Interviewer: The target is an archaeal protein adenylyltransferase: MNRKQIAEEFSKSIDYPEIDKIILFGSVARGEDTEESDIDLLIVSGKKRETKDKLMRKVSDTLLKFGVYISAKVISKEEYENLENTHFISNIKREGVVLG

The starting minibinder is: MSRRKARENVLENLMYAEDWYKQGLITEDELQYVKDKAEEFETAKNYLLVLGQIMAYVLSLKERIQ

The predicted pose of the binder on its target:
Amino acid sequence: MNRKQIAEEFSKSIDYPEIDKIILFGSVARGEDTEESDIDLLIVSGKKRETKDKLMRKVSDTLLKFGVYISAKVISKEEYENLENTHFISNIKREGVVLG
Amino acid sequence: MSRRKARENVLENLMYAEDWYKQGLITEDELQYVKDKAEEFETAKNYLLVLGQIMAYVLSLKERIQ
Repeated sequence: MNRKQIAEEFSKSIDYPEIDKIILFGSVARGEDTEESDIDLLIVSGKKRETKDKLMRKVSDTLLKFGVYISAKVISKEEYENLENTHFISNIKREGVVLG
Repeated sequence: MSRRKARENVLENLMYAEDWYKQGLITEDELQYVKDKAEEFETAKNYLLVLGQIMAYVLSLKERIQ
């Protein structure tokens, strides 16, 4: 199972109602990932702390099952909107793949 | 994730376990388990698997404490 497929499976496992958007970015999104690459996710959530807590178990599960680290950044809707004019969000909009 | 970056995560988990032990929230055996896994991490070929094992164990301790 490749890293994009792992990211897709992970996204389905965290389809929680408070999550507004899950975006794959970085080397996996660009198709440039290696065997050492992390899976970079940006997660927009209405319940930032609750989402972070739920994610830690899933990140651990993915490490145990696939040996792949998911680097998940959880931000609020407000933070996502405020960052829209930054280079970080601009890069994500250019290369990111919406998974959920 | 490089071994160096993964080690930072291992050390953070060990720090949590050490702090919980000082507070009397986990046993000496539970702390020793984390220490032993951290040592295993340094020589493991599949070091990310060992990291995952450490994370899962420490999360279980946290869930019991909270």

Every structure and binding outcome discussed here is a computational prediction, not a measurement.

Quick sanity check on binder replacements L48Q and G52W: gain, loss, or wash?

Designer: A large predicted loss. In the starting binder's helix 3, L48 rests against target L63, and the G52 backbone hydrogen-bonds to target S60. Afterward, no reliable pose emerges. Tryptophan may crowd the interface, or glutamine may spoil a hydrophobic contact. The start remains the template, the best design so far.

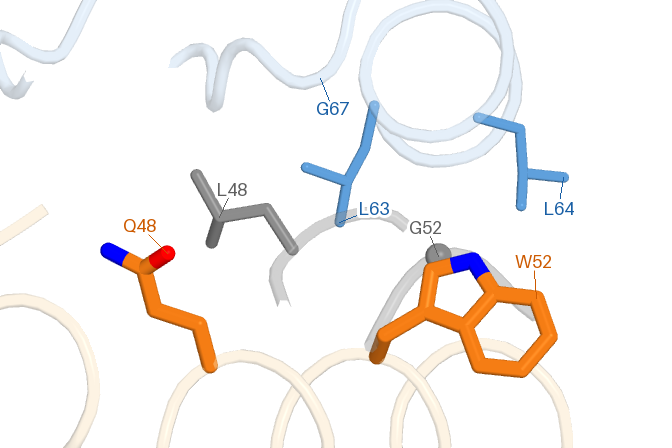
G52W and L48Q near target L63, L64 and G67, with old side chains gray, new ones orange and target residues blue. In every panel, a dashed line is a polar contact in that particular model; a bond that most other predictions lack is treated as absent in the text.

Interviewer: Say what L49K does to the interaction.

Designer: It loosens the predicted interaction. Binder L49 only grazes target L64, yet with lysine the placement becomes uncertain. A charge probably suits that greasy neighbor poorly.

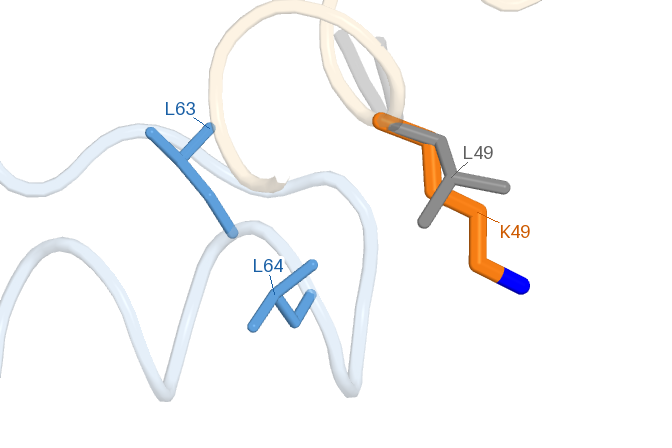
L49K beside target L63 and L64.

Interviewer: Which way do L51V, Q53M and L59M together shift affinity?

Designer: Sharply downward, in the prediction. Binder L51 lies against target L63, binder Q53 brushes target L64, and binder L59 meets target M56 and R57. The new design has no dependable pose, so I can't single out a cause.

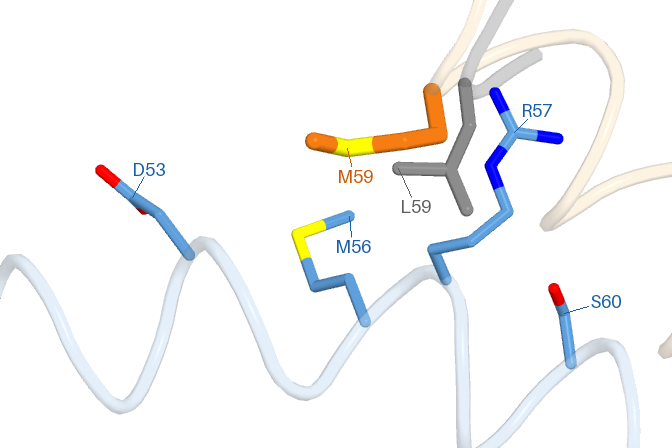
L59M with target D53, M56, R57 and S60.

Interviewer: Do M1W and L59E leave binding unchanged?

Designer: No, predicted binding falls steeply, with no convincing pose. Binder M1, in a loop, makes backbone hydrogen bonds with target E36 and D38 and leans on target Y69. Tryptophan may fit badly there, while glutamate at 59 brings charge toward the target's hydrophobic M56.

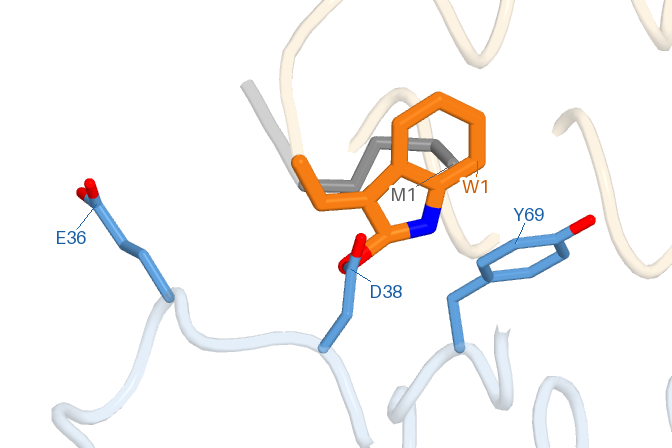
M1W with target E36, D38 and Y69.

Interviewer: Give a verdict on L51Y, A56L and E63P: tighter, looser, or the same?

Designer: Much looser as modelled, and the pose is uncertain. Proline removes binder E63's salt bridge to target R57 and may distort helix 3. The other replacements add bulk where binder L51 meets target L63 and binder A56 skims target R57, S60 and L64.

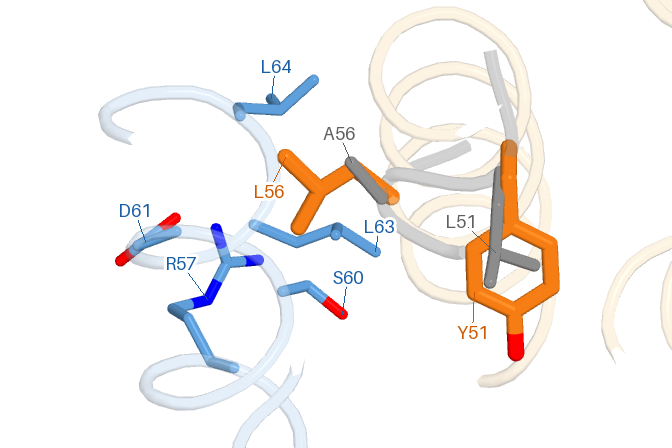
A56L and L51Y with target R57, S60, D61, L63 and L64.

Interviewer: N9L with K35R: gain, loss, or wash?

Designer: A predicted gain. In helix 1, binder N9 hardly reaches target Y69, whereas leucine settles against it, a natural pairing with an aromatic ring. Binder S60 also gains a hydrogen bond to target R57. Position 35, in helix 2, has no lasting target contact either way, though its contribution isn't isolated. Both replacements enter the template.

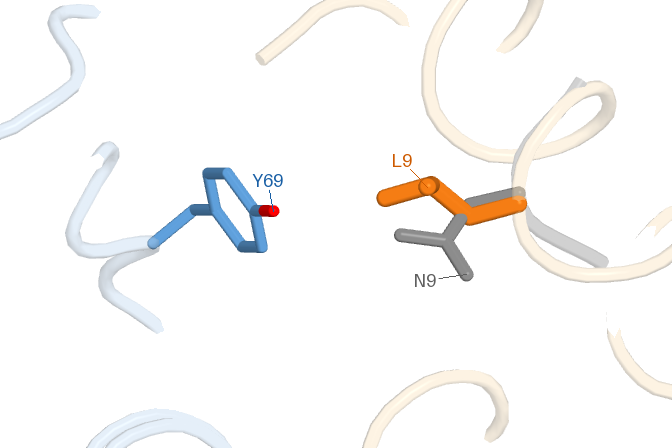
N9L beside target Y69.

Interviewer: What does L59M alone do to the interaction?

Designer: It is predicted to loosen it. Methionine keeps leucine's contacts with target M56 and R57, and binder M1 even adds packing against target D38, so the contacts don't explain the decline.

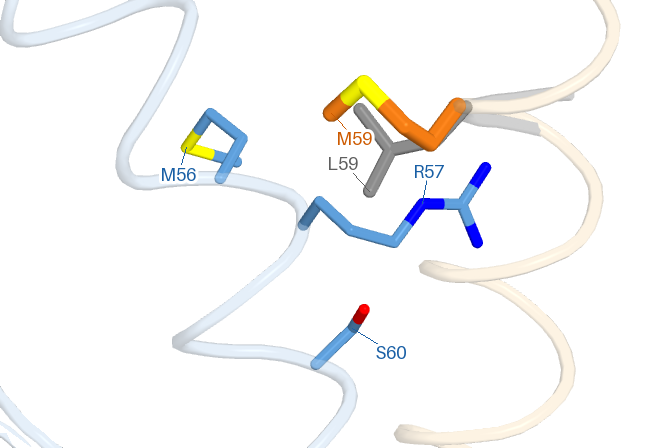
L59M with target M56, R57 and S60.

Interviewer: Predict the direction in which L49Y shifts affinity.

Designer: Upward; predicted affinity rises, and Y49 joins the template. Both side chains sit against target L64, but the ring may offer it a broader surface. The gain comes despite binder S60 losing its hydrogen bond to target R57.

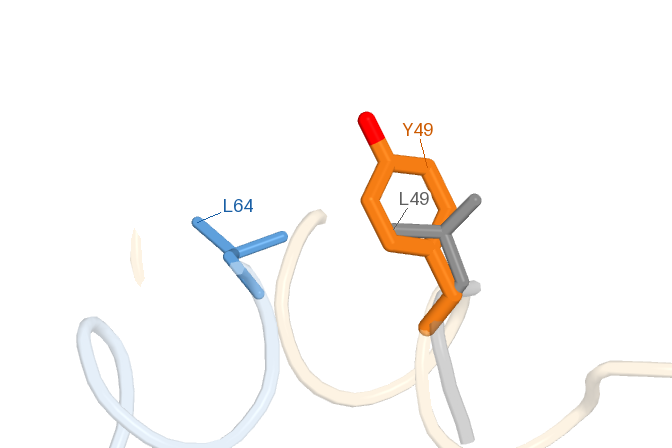
L49Y beside target L64.

Interviewer: Do Y49K, A56S and S60E leave binding unchanged?

Designer: No, computed binding drops greatly. Lysine only brushes target L64, and binder M55 loses its packing against target S60. Binder S56 gains a hydrogen bond to target R57, but binder E60, like the serine before it, scarcely reaches that arginine. The lost packing may outweigh the new bond.

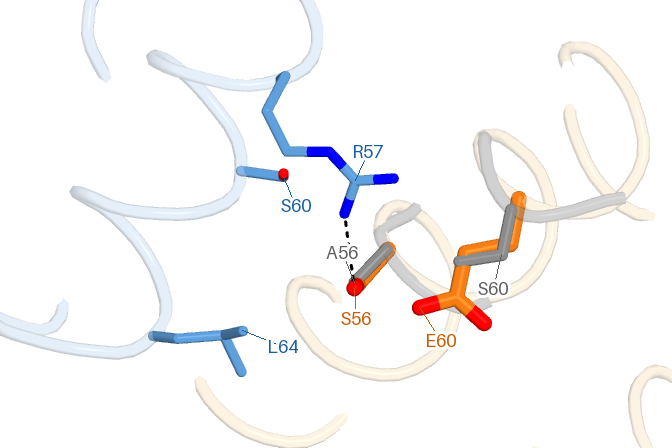
A56S and S60E with target R57, S60 and L64.

Interviewer: Your verdict on Q23R with Y49L: tighter, looser, or the same?

Designer: Looser, by prediction. Leucine still meets target L64, and binder position 23, in helix 1, has no stable target contact before or after. That fits tyrosine's earlier advantage, although Q23R could contribute.

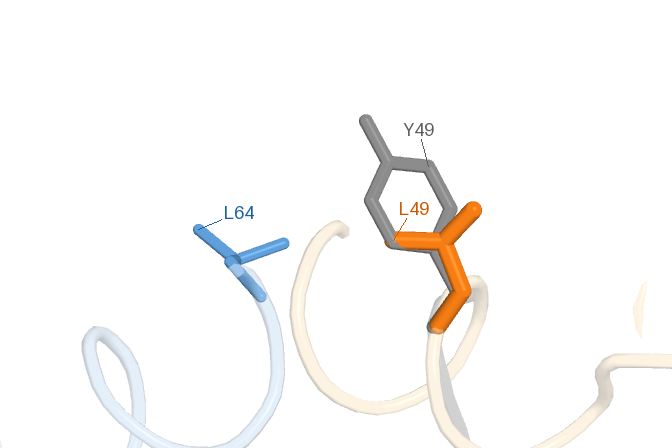
Y49L beside target L64.

Interviewer: Quick check on M1V, L51F and L59G: gain, loss, or wash?

Designer: A heavy predicted loss, without a trustworthy pose. The replacements alter side chains that meet target Y69, L63, and the M56 and R57 pair, respectively. Glycine may also destabilize helix 3, but the effects can't be separated.

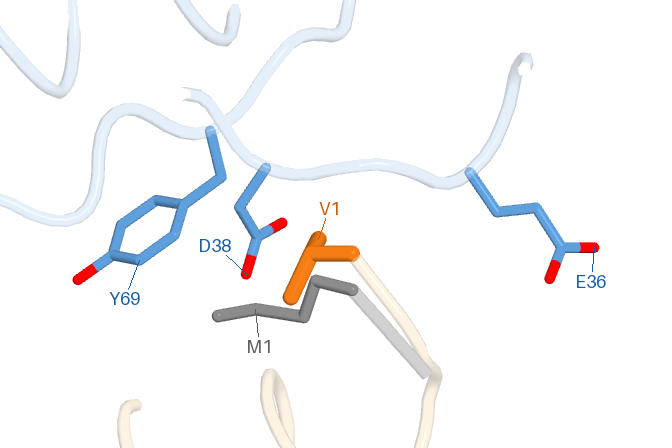
M1V with target E36, D38 and Y69.

Interviewer: Say what Y49A does to the interaction.

Designer: It greatly loosens the modelled interaction. Alanine hardly reaches target L64, where tyrosine nestles in the template. A new backbone hydrogen bond from binder A56 to target S60 apparently can't make up for the missing hydrophobic surface.

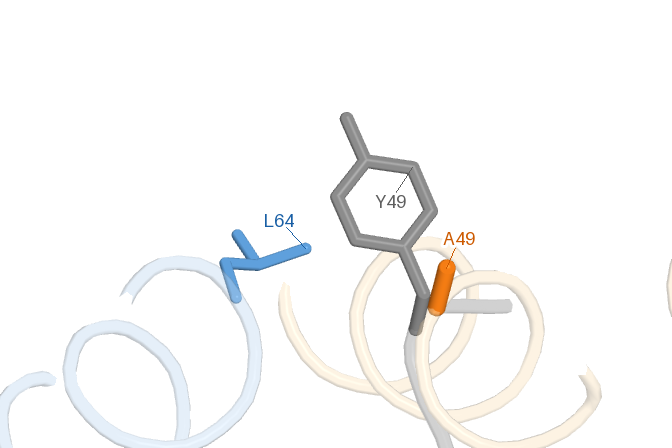
Y49A beside target L64.

Interviewer: Which way do M1E and L9G move affinity?

Designer: Downward, as computed, and the pose shifts. Binder residue 1 lets go of target E36, D38 and Y69, perhaps repelled by the two acids. Binder G9 trades leucine's packing for a backbone hydrogen bond to target Y69, and binder Y49 loses its hold on target L64. New contacts, including a salt bridge from binder K5 to target D40, don't rescue it.

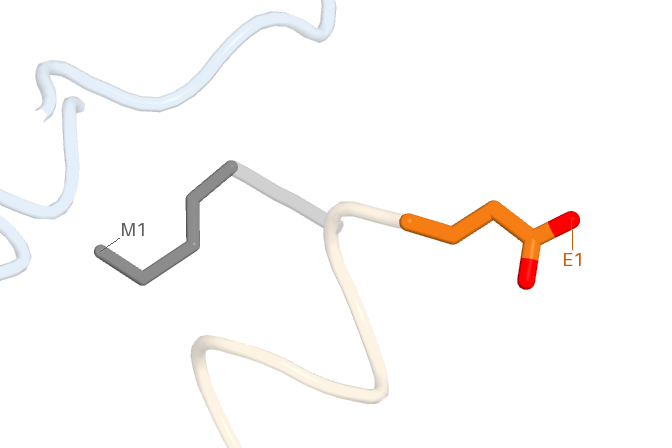
M1E with the old binder laid onto the new pose and no target residue close enough to draw.

Interviewer: Does M55N leave binding unchanged?

Designer: No, predicted binding falls sharply, leaving no reliable pose. Binder M55 presses against target S60 from the middle of helix 3. Asparagine is shorter, polar and less comfortable in a helix, so it probably can't fill that role.

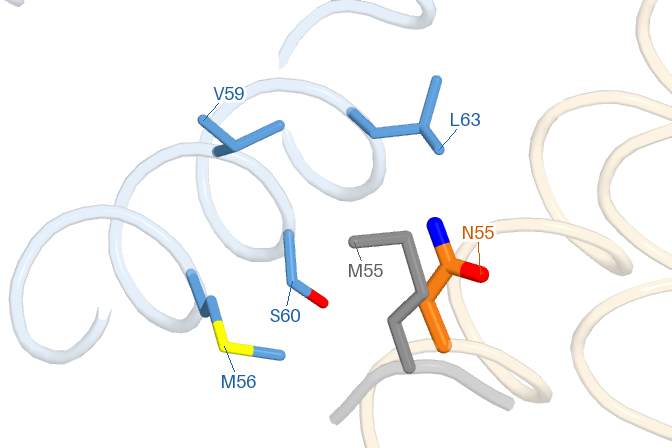
M55N with target M56, V59, S60 and L63.

Interviewer: G52L with Q53Y: tighter, looser, or the same?

Designer: Far looser in the prediction, with the placement unresolved. In the template, binder G52 lightly touches target S60, L63 and L64, while binder Q53 rests on target L64. Larger side chains may hold the helices apart. That would fit G52W too, though neither glycine replacement comes alone.

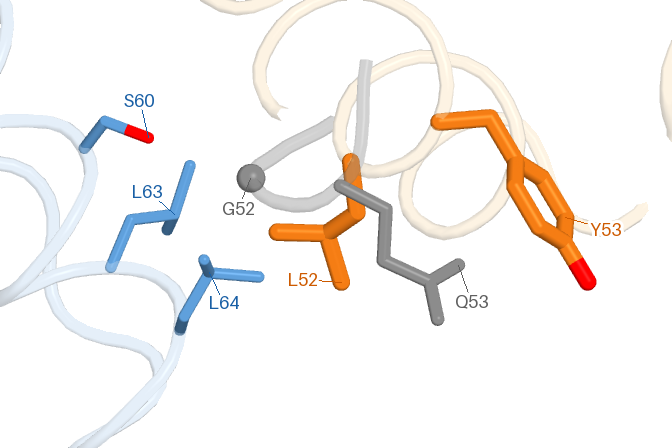
G52L and Q53Y with target S60, L63 and L64.

Interviewer: Sanity check on E63R: gain, loss, or wash?

Designer: A predicted loss. The salt bridge to target R57 gives way to two neighboring positive charges, which presumably repel. Binder M55 also loses its packing against target S60.

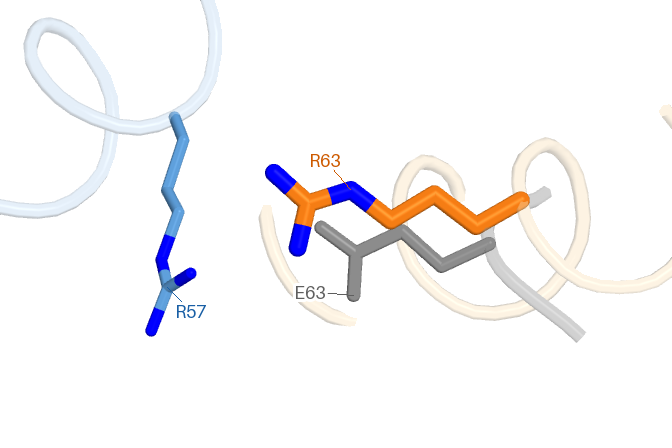
E63R beside target R57.

Interviewer: What do S2P, Y49L and L59A do to the interaction?

Designer: They tighten the predicted interaction, and all three enter the template. Alanine still meets target M56 and R57. Binder M55 now reaches target Y69, binder K62 meets target D53, and binder S60 regains its hydrogen bond to target R57. However, binder L49 only grazes target L64, and binder M1 loses its hydrogen bond to target D38. The smaller residue 59 may let helix 3 settle closer, while P2, with no steady target contact, may stiffen the binder's loop. Neither effect is isolated.

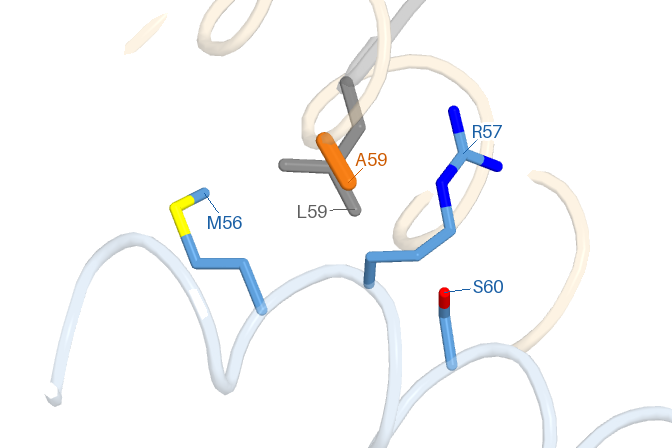
L59A with target M56, R57 and S60.

Interviewer: Predict how L9F with A59L shifts affinity.

Designer: Steeply downward, as modelled. Binder F9 still meets target Y69, and binder L59 still meets target M56 and R57. But binder M55 loses target Y69, and binder K62 loses its packing against target D53 and M56. Restored contacts with target D38 and L64 don't compensate. Leucine may prop the helix away, or phenylalanine may crowd binder M55.

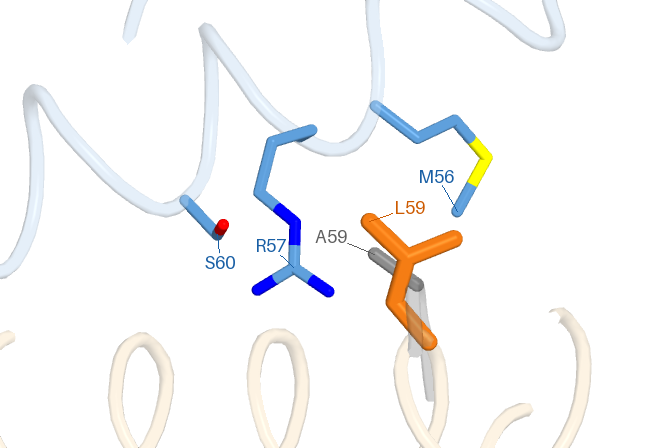
A59L with target M56, R57 and S60.

Interviewer: Which design comes out best overall?

Designer: The one carrying S2P, N9L, K35R and L59A, with position 49 back at leucine. It has a confidently modelled interface and is predicted to bind far better than the start: MPRRKARELVLENLMYAEDWYKQGLITEDELQYVRDKAEEFETAKNYLLVLGQIMAYVASLKERIQ

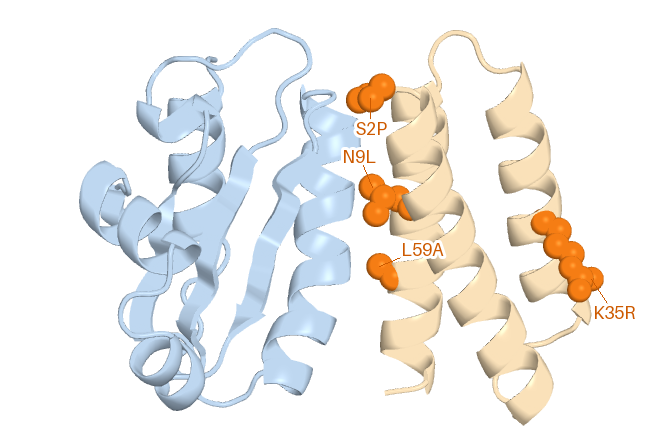
The whole final complex, with the target pale blue, the binder pale orange and side chains that differ from the start as orange spheres.

Interviewer: What does this target want from a binder?

Designer: The predictions favor a hydrophobic face on helix 3, with binder L51 against target L63 and binder M55 against target V59, S60 and Y69. Binder L9 and M1 also meet that tyrosine, and M1's backbone bonds to target E36. At binder position 59, alanine suits target M56 and R57, at least alongside P2 and L49, while methionine fares worse than leucine.

Around that core, they favor complementary polar partners: binder E63 and S60 for target R57, and binder K62 for a salt bridge with target D53. Binder position 49 does best with leucine or tyrosine near target L64.

In the binder, they argue against lysine or alanine at 49, asparagine at 55 and a positive charge at 63. More tentatively, since those replacements come only in combinations, they favor keeping M1 and L51 and avoiding bulk at G52.